Mutating a nanobody against UDP-2,3-diacylglucosamine hydrolase

The starting design is a 115-residue nanobody with no reliably predicted position on its target, UDP-2,3-diacylglucosamine hydrolase from Haemophilus influenzae. Every structure and outcome described here is computed rather than measured.

Target sequence: MKHSYFISDLHLSETQPELTALFVDFMQNLAPQAERLYILGDLFDFWIGDDEQSALIQQVKDLIKFVSDQGVQCYFQHGNRDFLIGERFSKETGAQLLPDYQLITLYDKKILLCHGDTLCIDDEAYQQFRRRVHQKWLQRLFLCLPLKVRVIIAEKIRAKSNQDKQAKSQEIMDVNQAFTAEKVQEFGVNLLIHGHTHREAIHQQEEFTRIVLGDWRKNYASILKMDESGEFGFIKD

Starting design: QLQLVESGGGLVQAGGSMRLSCAASRNIKLILMGWHRQAPGKQRELVAKILLDLITYADSVKGRFTISRDNTKNTVYLQMNSLKVEDTAVYYCAAEKLILRKTYWGQGTQVTVSS

The two are predicted to dock like this:
Amino acid sequence: MKHSYFISDLHLSETQPELTALFVDFMQNLAPQAERLYILGDLFDFWIGDDEQSALIQQVKDLIKFVSDQGVQCYFQHGNRDFLIGERFSKETGAQLLPDYQLITLYDKKILLCHGDTLCIDDEAYQQFRRRVHQKWLQRLFLCLPLKVRVIIAEKIRAKSNQDKQAKSQEIMDVNQAFTAEKVQEFGVNLLIHGHTHREAIHQQEEFTRIVLGDWRKNYASILKMDESGEFGFIKD
Amino acid sequence: QLQLVESGGGLVQAGGSMRLSCAASRNIKLILMGWHRQAPGKQRELVAKILLDLITYADSVKGRFTISRDNTKNTVYLQMNSLKVEDTAVYYCAAEKLILRKTYWGQGTQVTVSS
Repeated sequence: MKHSYFISDLHLSETQPELTALFVDFMQNLAPQAERLYILGDLFDFWIGDDEQSALIQQVKDLIKFVSDQGVQCYFQHGNRDFLIGERFSKETGAQLLPDYQLITLYDKKILLCHGDTLCIDDEAYQQFRRRVHQKWLQRLFLCLPLKVRVIIAEKIRAKSNQDKQAKSQEIMDVNQAFTAEKVQEFGVNLLIHGHTHREAIHQQEEFTRIVLGDWRKNYASILKMDESGEFGFIKD
Repeated sequence: QLQLVESGGGLVQAGGSMRLSCAASRNIKLILMGWHRQAPGKQRELVAKILLDLITYADSVKGRFTISRDNTKNTVYLQMNSLKVEDTAVYYCAAEKLILRKTYWGQGTQVTVSS
């Protein structure tokens, strides 16, 4: 039976090799059998440019390339941690880059895909920060900096973000329900898949279903499977 | 089906060295491979595991044991130095599928460390 996978919020880093082990296991044993693989952002804990080199980055690119070479259609949508992933990554892995909101048709379903950070409009500080760092001229300026300087800047941004999260309520950092409904209506779909909020769930709402991809943890990979009959669910052990 | 065959075990004096090998029936380049051991009357415990360039050791063997692999021979090695009597166990090669929680085991090889 044909099927496809959706994942996000892995936050891969050299400091958490257990997450990398889960990703390798998924990419070796499950993903090659799929028709499509959607990565809805925050694959990496941070990304400072396509010119960054590390053993981890090369391993991840090699795994995505391997899956693409098996005939799986791989897609990458930017998250708030890895929005600087660009065309070099796409060419090296075979993954196609998606815009912030992507309408797809899969197994006779129309589905809206996004990372989820743009749905959190009650977090005004984050939205202002996002608008600033998504300016193309600022991104080009940042990418001109030496890698060592970029690492320092990224670490300061992450420390600031973590401090700010400690001051915010869970409700403010979640999606805004009215805005989310408006987006779903704008695209004319009854199914939304997103990540970012890390609260793995399938929400059955009156006019649409909202599926939230979870984050990956030491002993758990949040993987949504959808098959050609239109059934979907998270893979359980 | 992935098959694992261990070799290299036997009797060794305390302080000695021994190298275990695990031959796999298929390519192991992208597989989480490891060594576990089970002493008499005890539960099986992790010794070392390797995935690409990621290596983890149990605290009891750090600095004495080294895991490595040769992808061209589909073989994983465990170099055991400064062996102690408490290292006496049956050593098992393992290949792990973490998401579906399935482990493929070899038959095991006995390592006996004499005083």

Residues are numbered sequentially along each chain, not by an antibody scheme. Each design mutates the nanobody's binding loops (CDRs) and is compared with the current lead, initially the starting design.

What does L52H do in CDR2, where the leucine has no defined target partner?

Result: Predicted binding is about the same. With the more polar histidine, the nanobody still has no settled position.

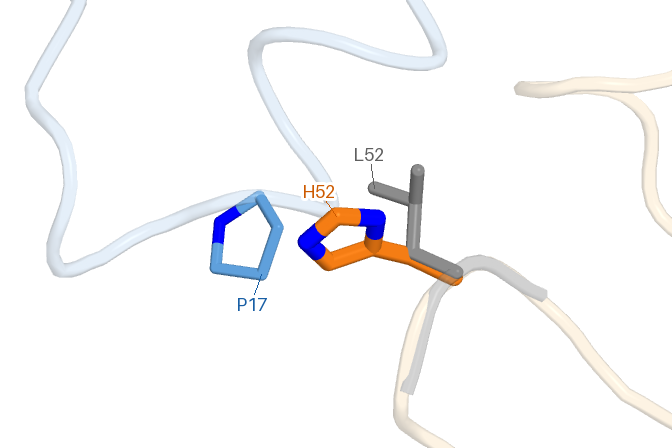
L52H near target P17, with the old binder laid onto the new pose, the old side chain gray, the new one orange and target residues blue. Throughout, dashed lines are the polar contacts of just the one model drawn; the text counts only contacts that most of the models share.

How does D53L fare, replacing a CDR2 aspartate that also lacks established contacts?

Result: Expected affinity hardly changes. Trading a negative charge for a hydrophobic side chain leaves the placement uncertain.

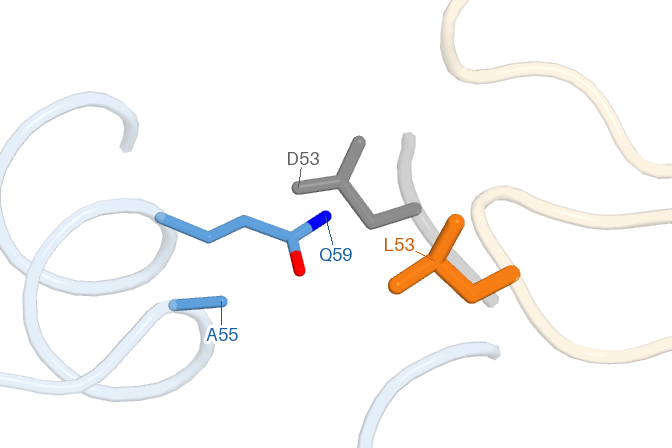
D53L with target A55 and Q59.

In CDR3, binder L98 has no reliable contacts yet. What follows from L98H?

Result: The design is predicted to bind worse. Hydrophobic character may matter here, but there is no dependable pose to confirm it.

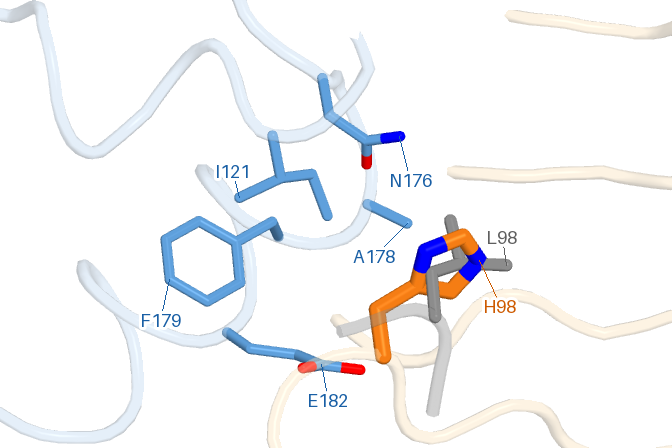
L98H with target I121, N176 and F179, the old binder overlaid on the new pose.

What happens when R101L makes a CDR3 arginine, its partners still unknown, hydrophobic?

Result: This mutation is expected to reduce affinity. The pose remains unresolved, so a role for the positive charge is only a guess.

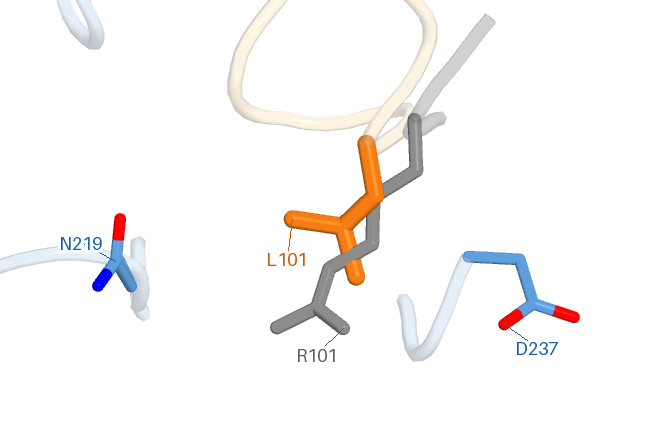
L101 replacing binder R101, near target N219 and D237.

What if D53Y and L98W put aromatic rings at two positions without defined contacts?

Result: The pair is inferior by the score. No convincing pose emerges, and neither mutation can be blamed individually.

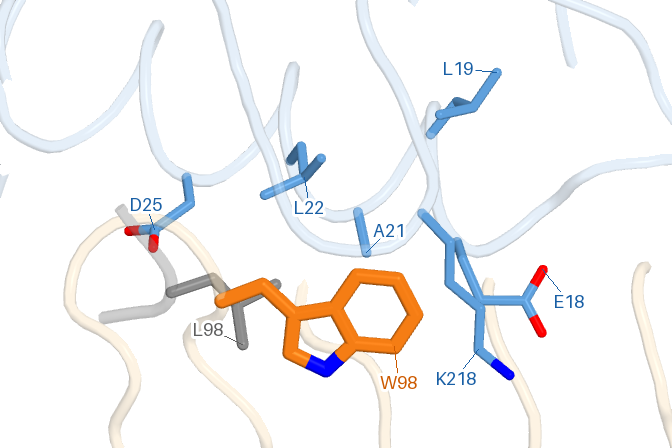
L98W with target A21, L22, D25 and nearby residues.

How do E96K and R101N fare together, replacing two charged CDR3 residues with no established partners?

Result: Predicted binding stays roughly level, and docking remains uncertain. The mutations could be neutral or could offset each other. The starting design is still the current lead.

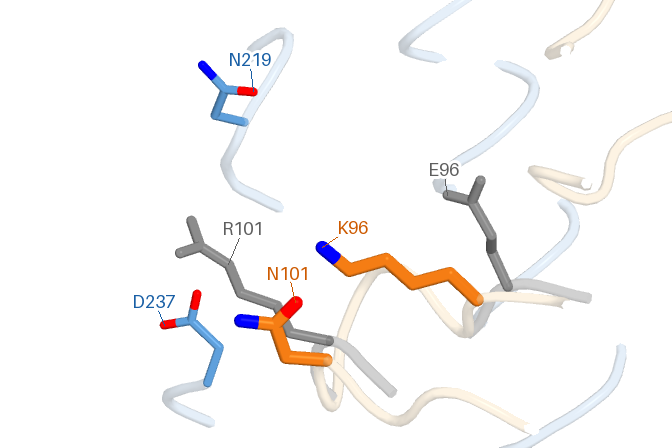
E96K and R101N with target N219 and D237.

In CDR1, binder L30 has no dependable contacts. What does removing its side chain with L30G do?

Result: It is predicted to boost binding greatly, and this design becomes the current lead. The nanobody now has a defined pose, in which G30 only grazes target D25, Q28 and N29. Such light contact does not explain the gain; leucine may have favored a loop shape that docks poorly.

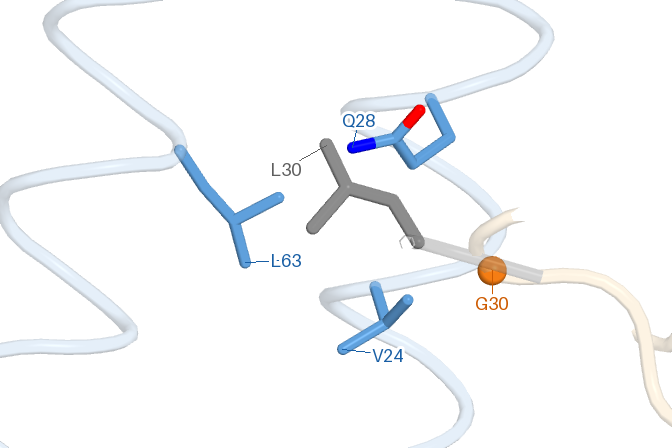
L30G with target V24, Q28 and L63.

Binder K97 lightly touches target D25. What comes of reversing its charge with K97E?

Result: Expected affinity is essentially unchanged, and the mutation is not kept. E97 brushes target D25 and N29. Binder K29 gains packing and a backbone hydrogen bond with target Q28, while binder L52 meets target T20. Position 97 may be too loosely engaged for its charge to matter much.

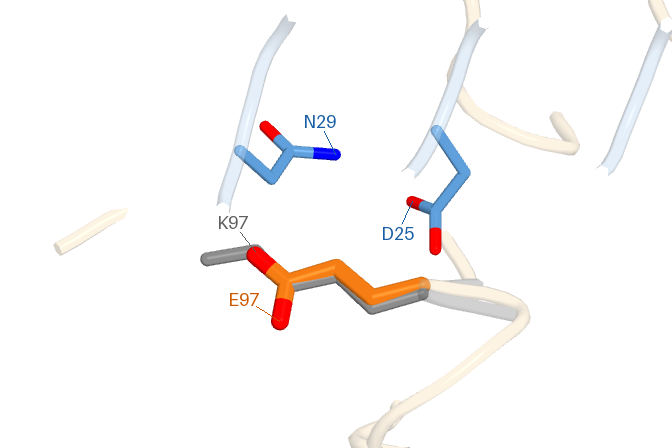
K97E with target D25 and N29.

Binder I31 just reaches target N29. What is the effect of I31H?

Result: The design is about even with the current lead by the score. H31 has no persistent target contact, though binder G30 gains a backbone hydrogen bond to target Q28 and binder K97 rests against target N29. Position 31 seems peripheral, and its isoleucine stays.

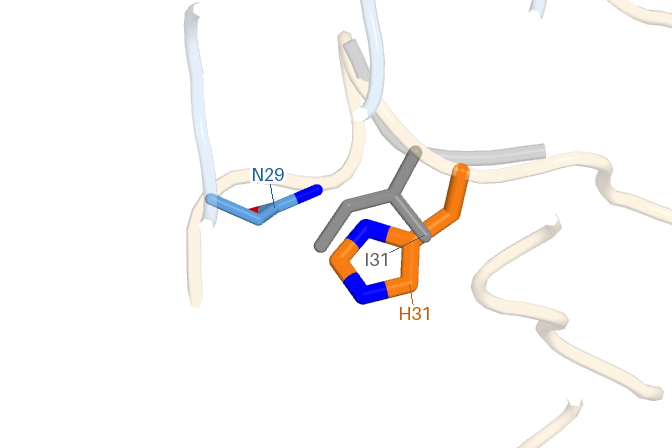
I31H with target N29.

Binder I99 nestles against target L22, D25, F26, L30 and I223, with a backbone hydrogen bond to D25. How does I99Y fare?

Result: It is predicted to bind far worse, and the nanobody loses its defined pose. This largely hydrophobic pocket probably fits a compact, branched side chain but not a longer ring with a polar hydroxyl.

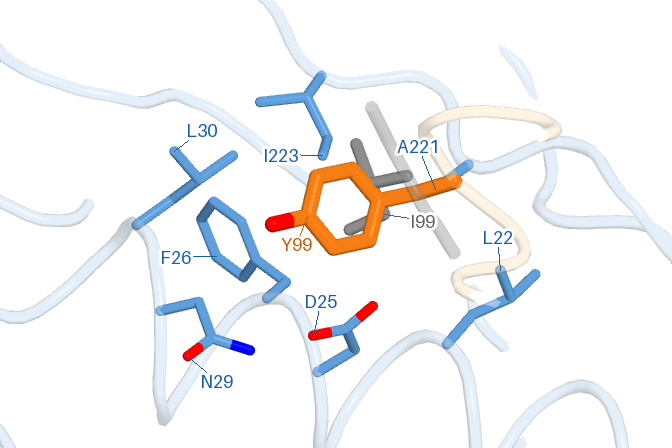
I99Y among target residues including L22, F26, L30 and I223.

Binder R101 hydrogen-bonds to the backbone of target N219 and lies against target D237, forming a salt bridge. What does R101Y do?

Result: The mutation is predicted to diminish binding. Tyrosine keeps the hydrogen bond and the packing but cannot form the salt bridge. Together with R101L, this suggests that positive charge is useful here.

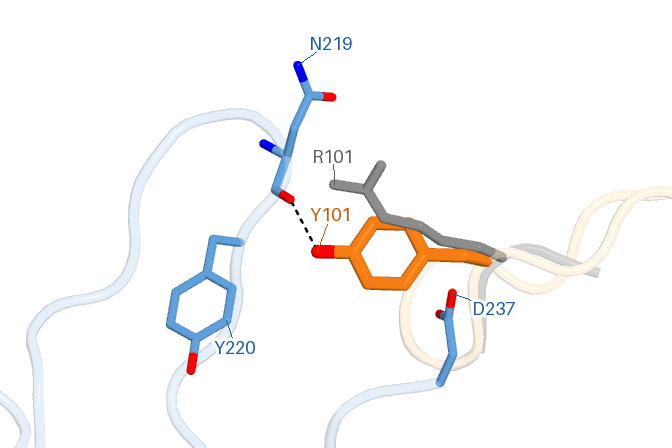
R101Y with target N219, Y220 and D237.

What if R101K replaces that same arginine beside target N219 and D237?

Result: Lysine is expected to enhance affinity and joins G30 in the current lead. It preserves the hydrogen bond, packing and salt bridge, while binder L54 gains contact with target A21. Its smaller charged group may let the nanobody settle more comfortably, although its own contacts do not explain the difference.

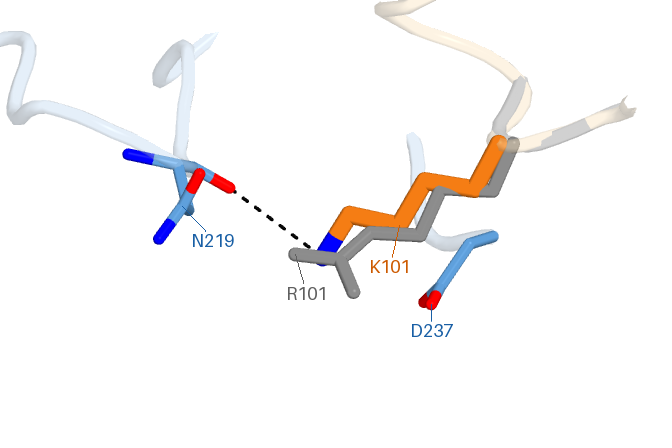
R101K with target N219 and D237.

Binder L52 rests on target V24. How does its isomer compare in L52I?

Result: This design is inferior by the score. I52 still contacts V24, so the partners offer no explanation. Branching closer to the backbone may suit the loop less well.

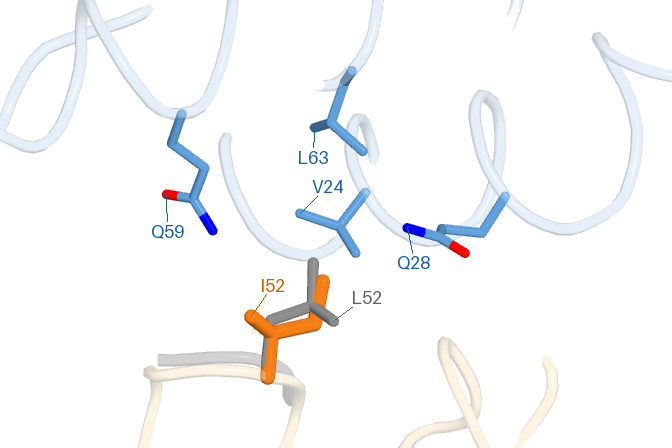
L52I with target V24, Q28, Q59 and L63.

In the current lead, G30 makes a backbone hydrogen bond to target N29, and K97 skims target D25. What do G30Y and K97E do together?

Result: The design is predicted to bind better and becomes the current lead, retaining K101. The pose shifts, with Y30 lying across target T20, A21 and V24, and E97 against target N29. Binder L52 moves from target V24 to P17 and E18, binder L54 gains target E18, and binder L51 leaves target A21 and V24. The ring plausibly covers this helical surface well. K97E alone was neutral in an earlier lead, but either mutation could contribute in this pose.

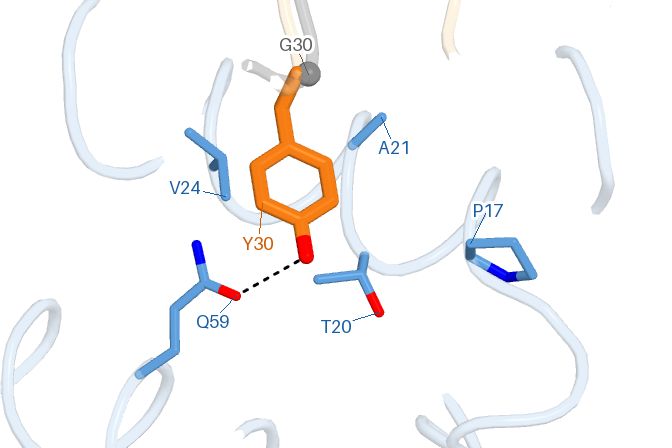
G30Y with target T20, A21 and V24, the old binder overlaid on the new pose.

Binder L52 now touches target P17 and E18, and binder E97 touches target N29. What follows from L52W with E97Y?

Result: The pair is expected to reduce affinity sharply. In a shifted pose, W52 meets target V24, Q59 and L63, while Y97 stays against N29. Binder L51 regains target A21 and V24, and binder Y30 trades target T20, A21 and V24 for Q28. The bulky tryptophan may displace Y30 from its patch, but the two mutations' effects cannot be separated.

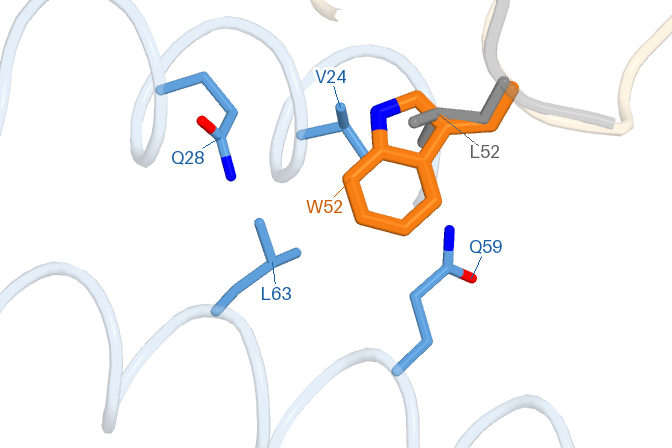
L52W with target V24, Q28, Q59 and L63, the old binder overlaid on the new pose.

What happens when E97Q removes the charge from the glutamate lying against target N29?

Result: Predicted binding is much the same, so E97 stays. Glutamine keeps the packing and adds a hydrogen bond to N29, which may simply replace one made with water.

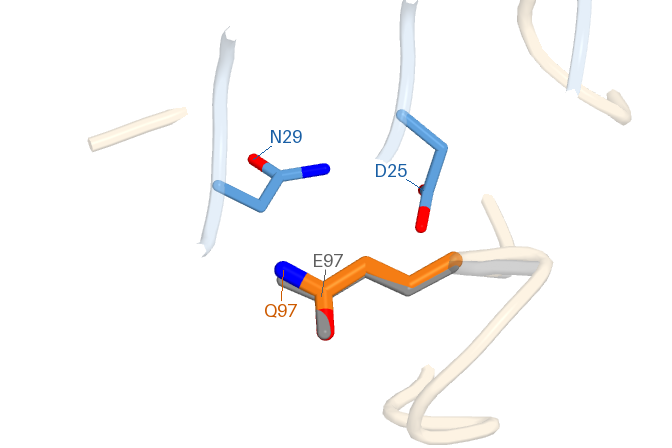
E97Q with target D25 and N29.

Binder Y30 covers target T20, A21 and V24. What does Y30S do?

Result: Serine is predicted to diminish binding. It still touches A21 and V24 but loses T20. Binder L54 also loses target E18, although binder R26 gains a hydrogen bond to target N29. This single change suggests that tyrosine's broad ring contributes to the interface, so the earlier gain from glycine is unlikely to reflect a general need for a small residue.

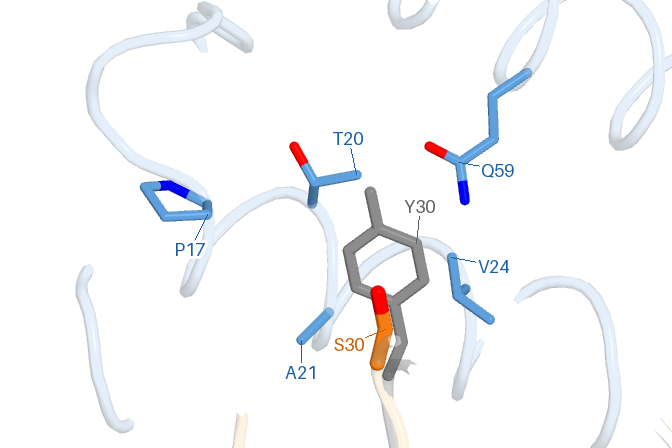
Y30S with target P17, T20, A21, V24 and Q59.

The best design overall carries L30Y, K97E and R101K. It is predicted to bind far better than the starting design, and its interface is modelled with moderate confidence.

Final sequence: QLQLVESGGGLVQAGGSMRLSCAASRNIKYILMGWHRQAPGKQRELVAKILLDLITYADSVKGRFTISRDNTKNTVYLQMNSLKVEDTAVYYCAAEELILKKTYWGQGTQVTVSS

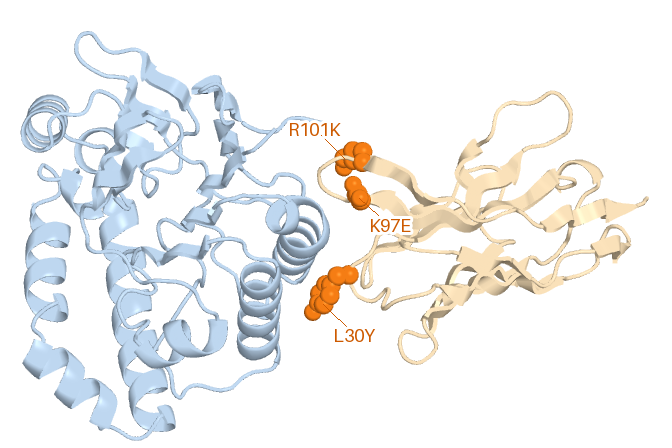
The whole final complex, with the target pale blue, the binder pale orange and side chains that differ from the start as orange spheres.

The predictions favor a binder that covers the target's helical surface from P17 to L30, with a hydrophobic CDR3 at the center. Binder L98 lies against target A21, L22 and D25, binder I99 against target D25, F26, A221 and I223, and binder L100 against target L30. Both L98 and I99 also make backbone hydrogen bonds to target D25.

Around this core, the predictions favor tyrosine at binder position 30, over target T20, A21 and V24, and leucines at binder positions 52 and 54, beside target E18. Binder position 97 accepts glutamate or glutamine against target N29. Lysine is preferred at binder position 101, although its earlier salt bridge to target D237 is not among the final interface's main contacts.

In the binder, the predictions argue against tyrosine at 99, histidine at 98, leucine or tyrosine at 101, isoleucine at 52, leucine or serine at 30, and the pairs D53Y with L98W and L52W with E97Y.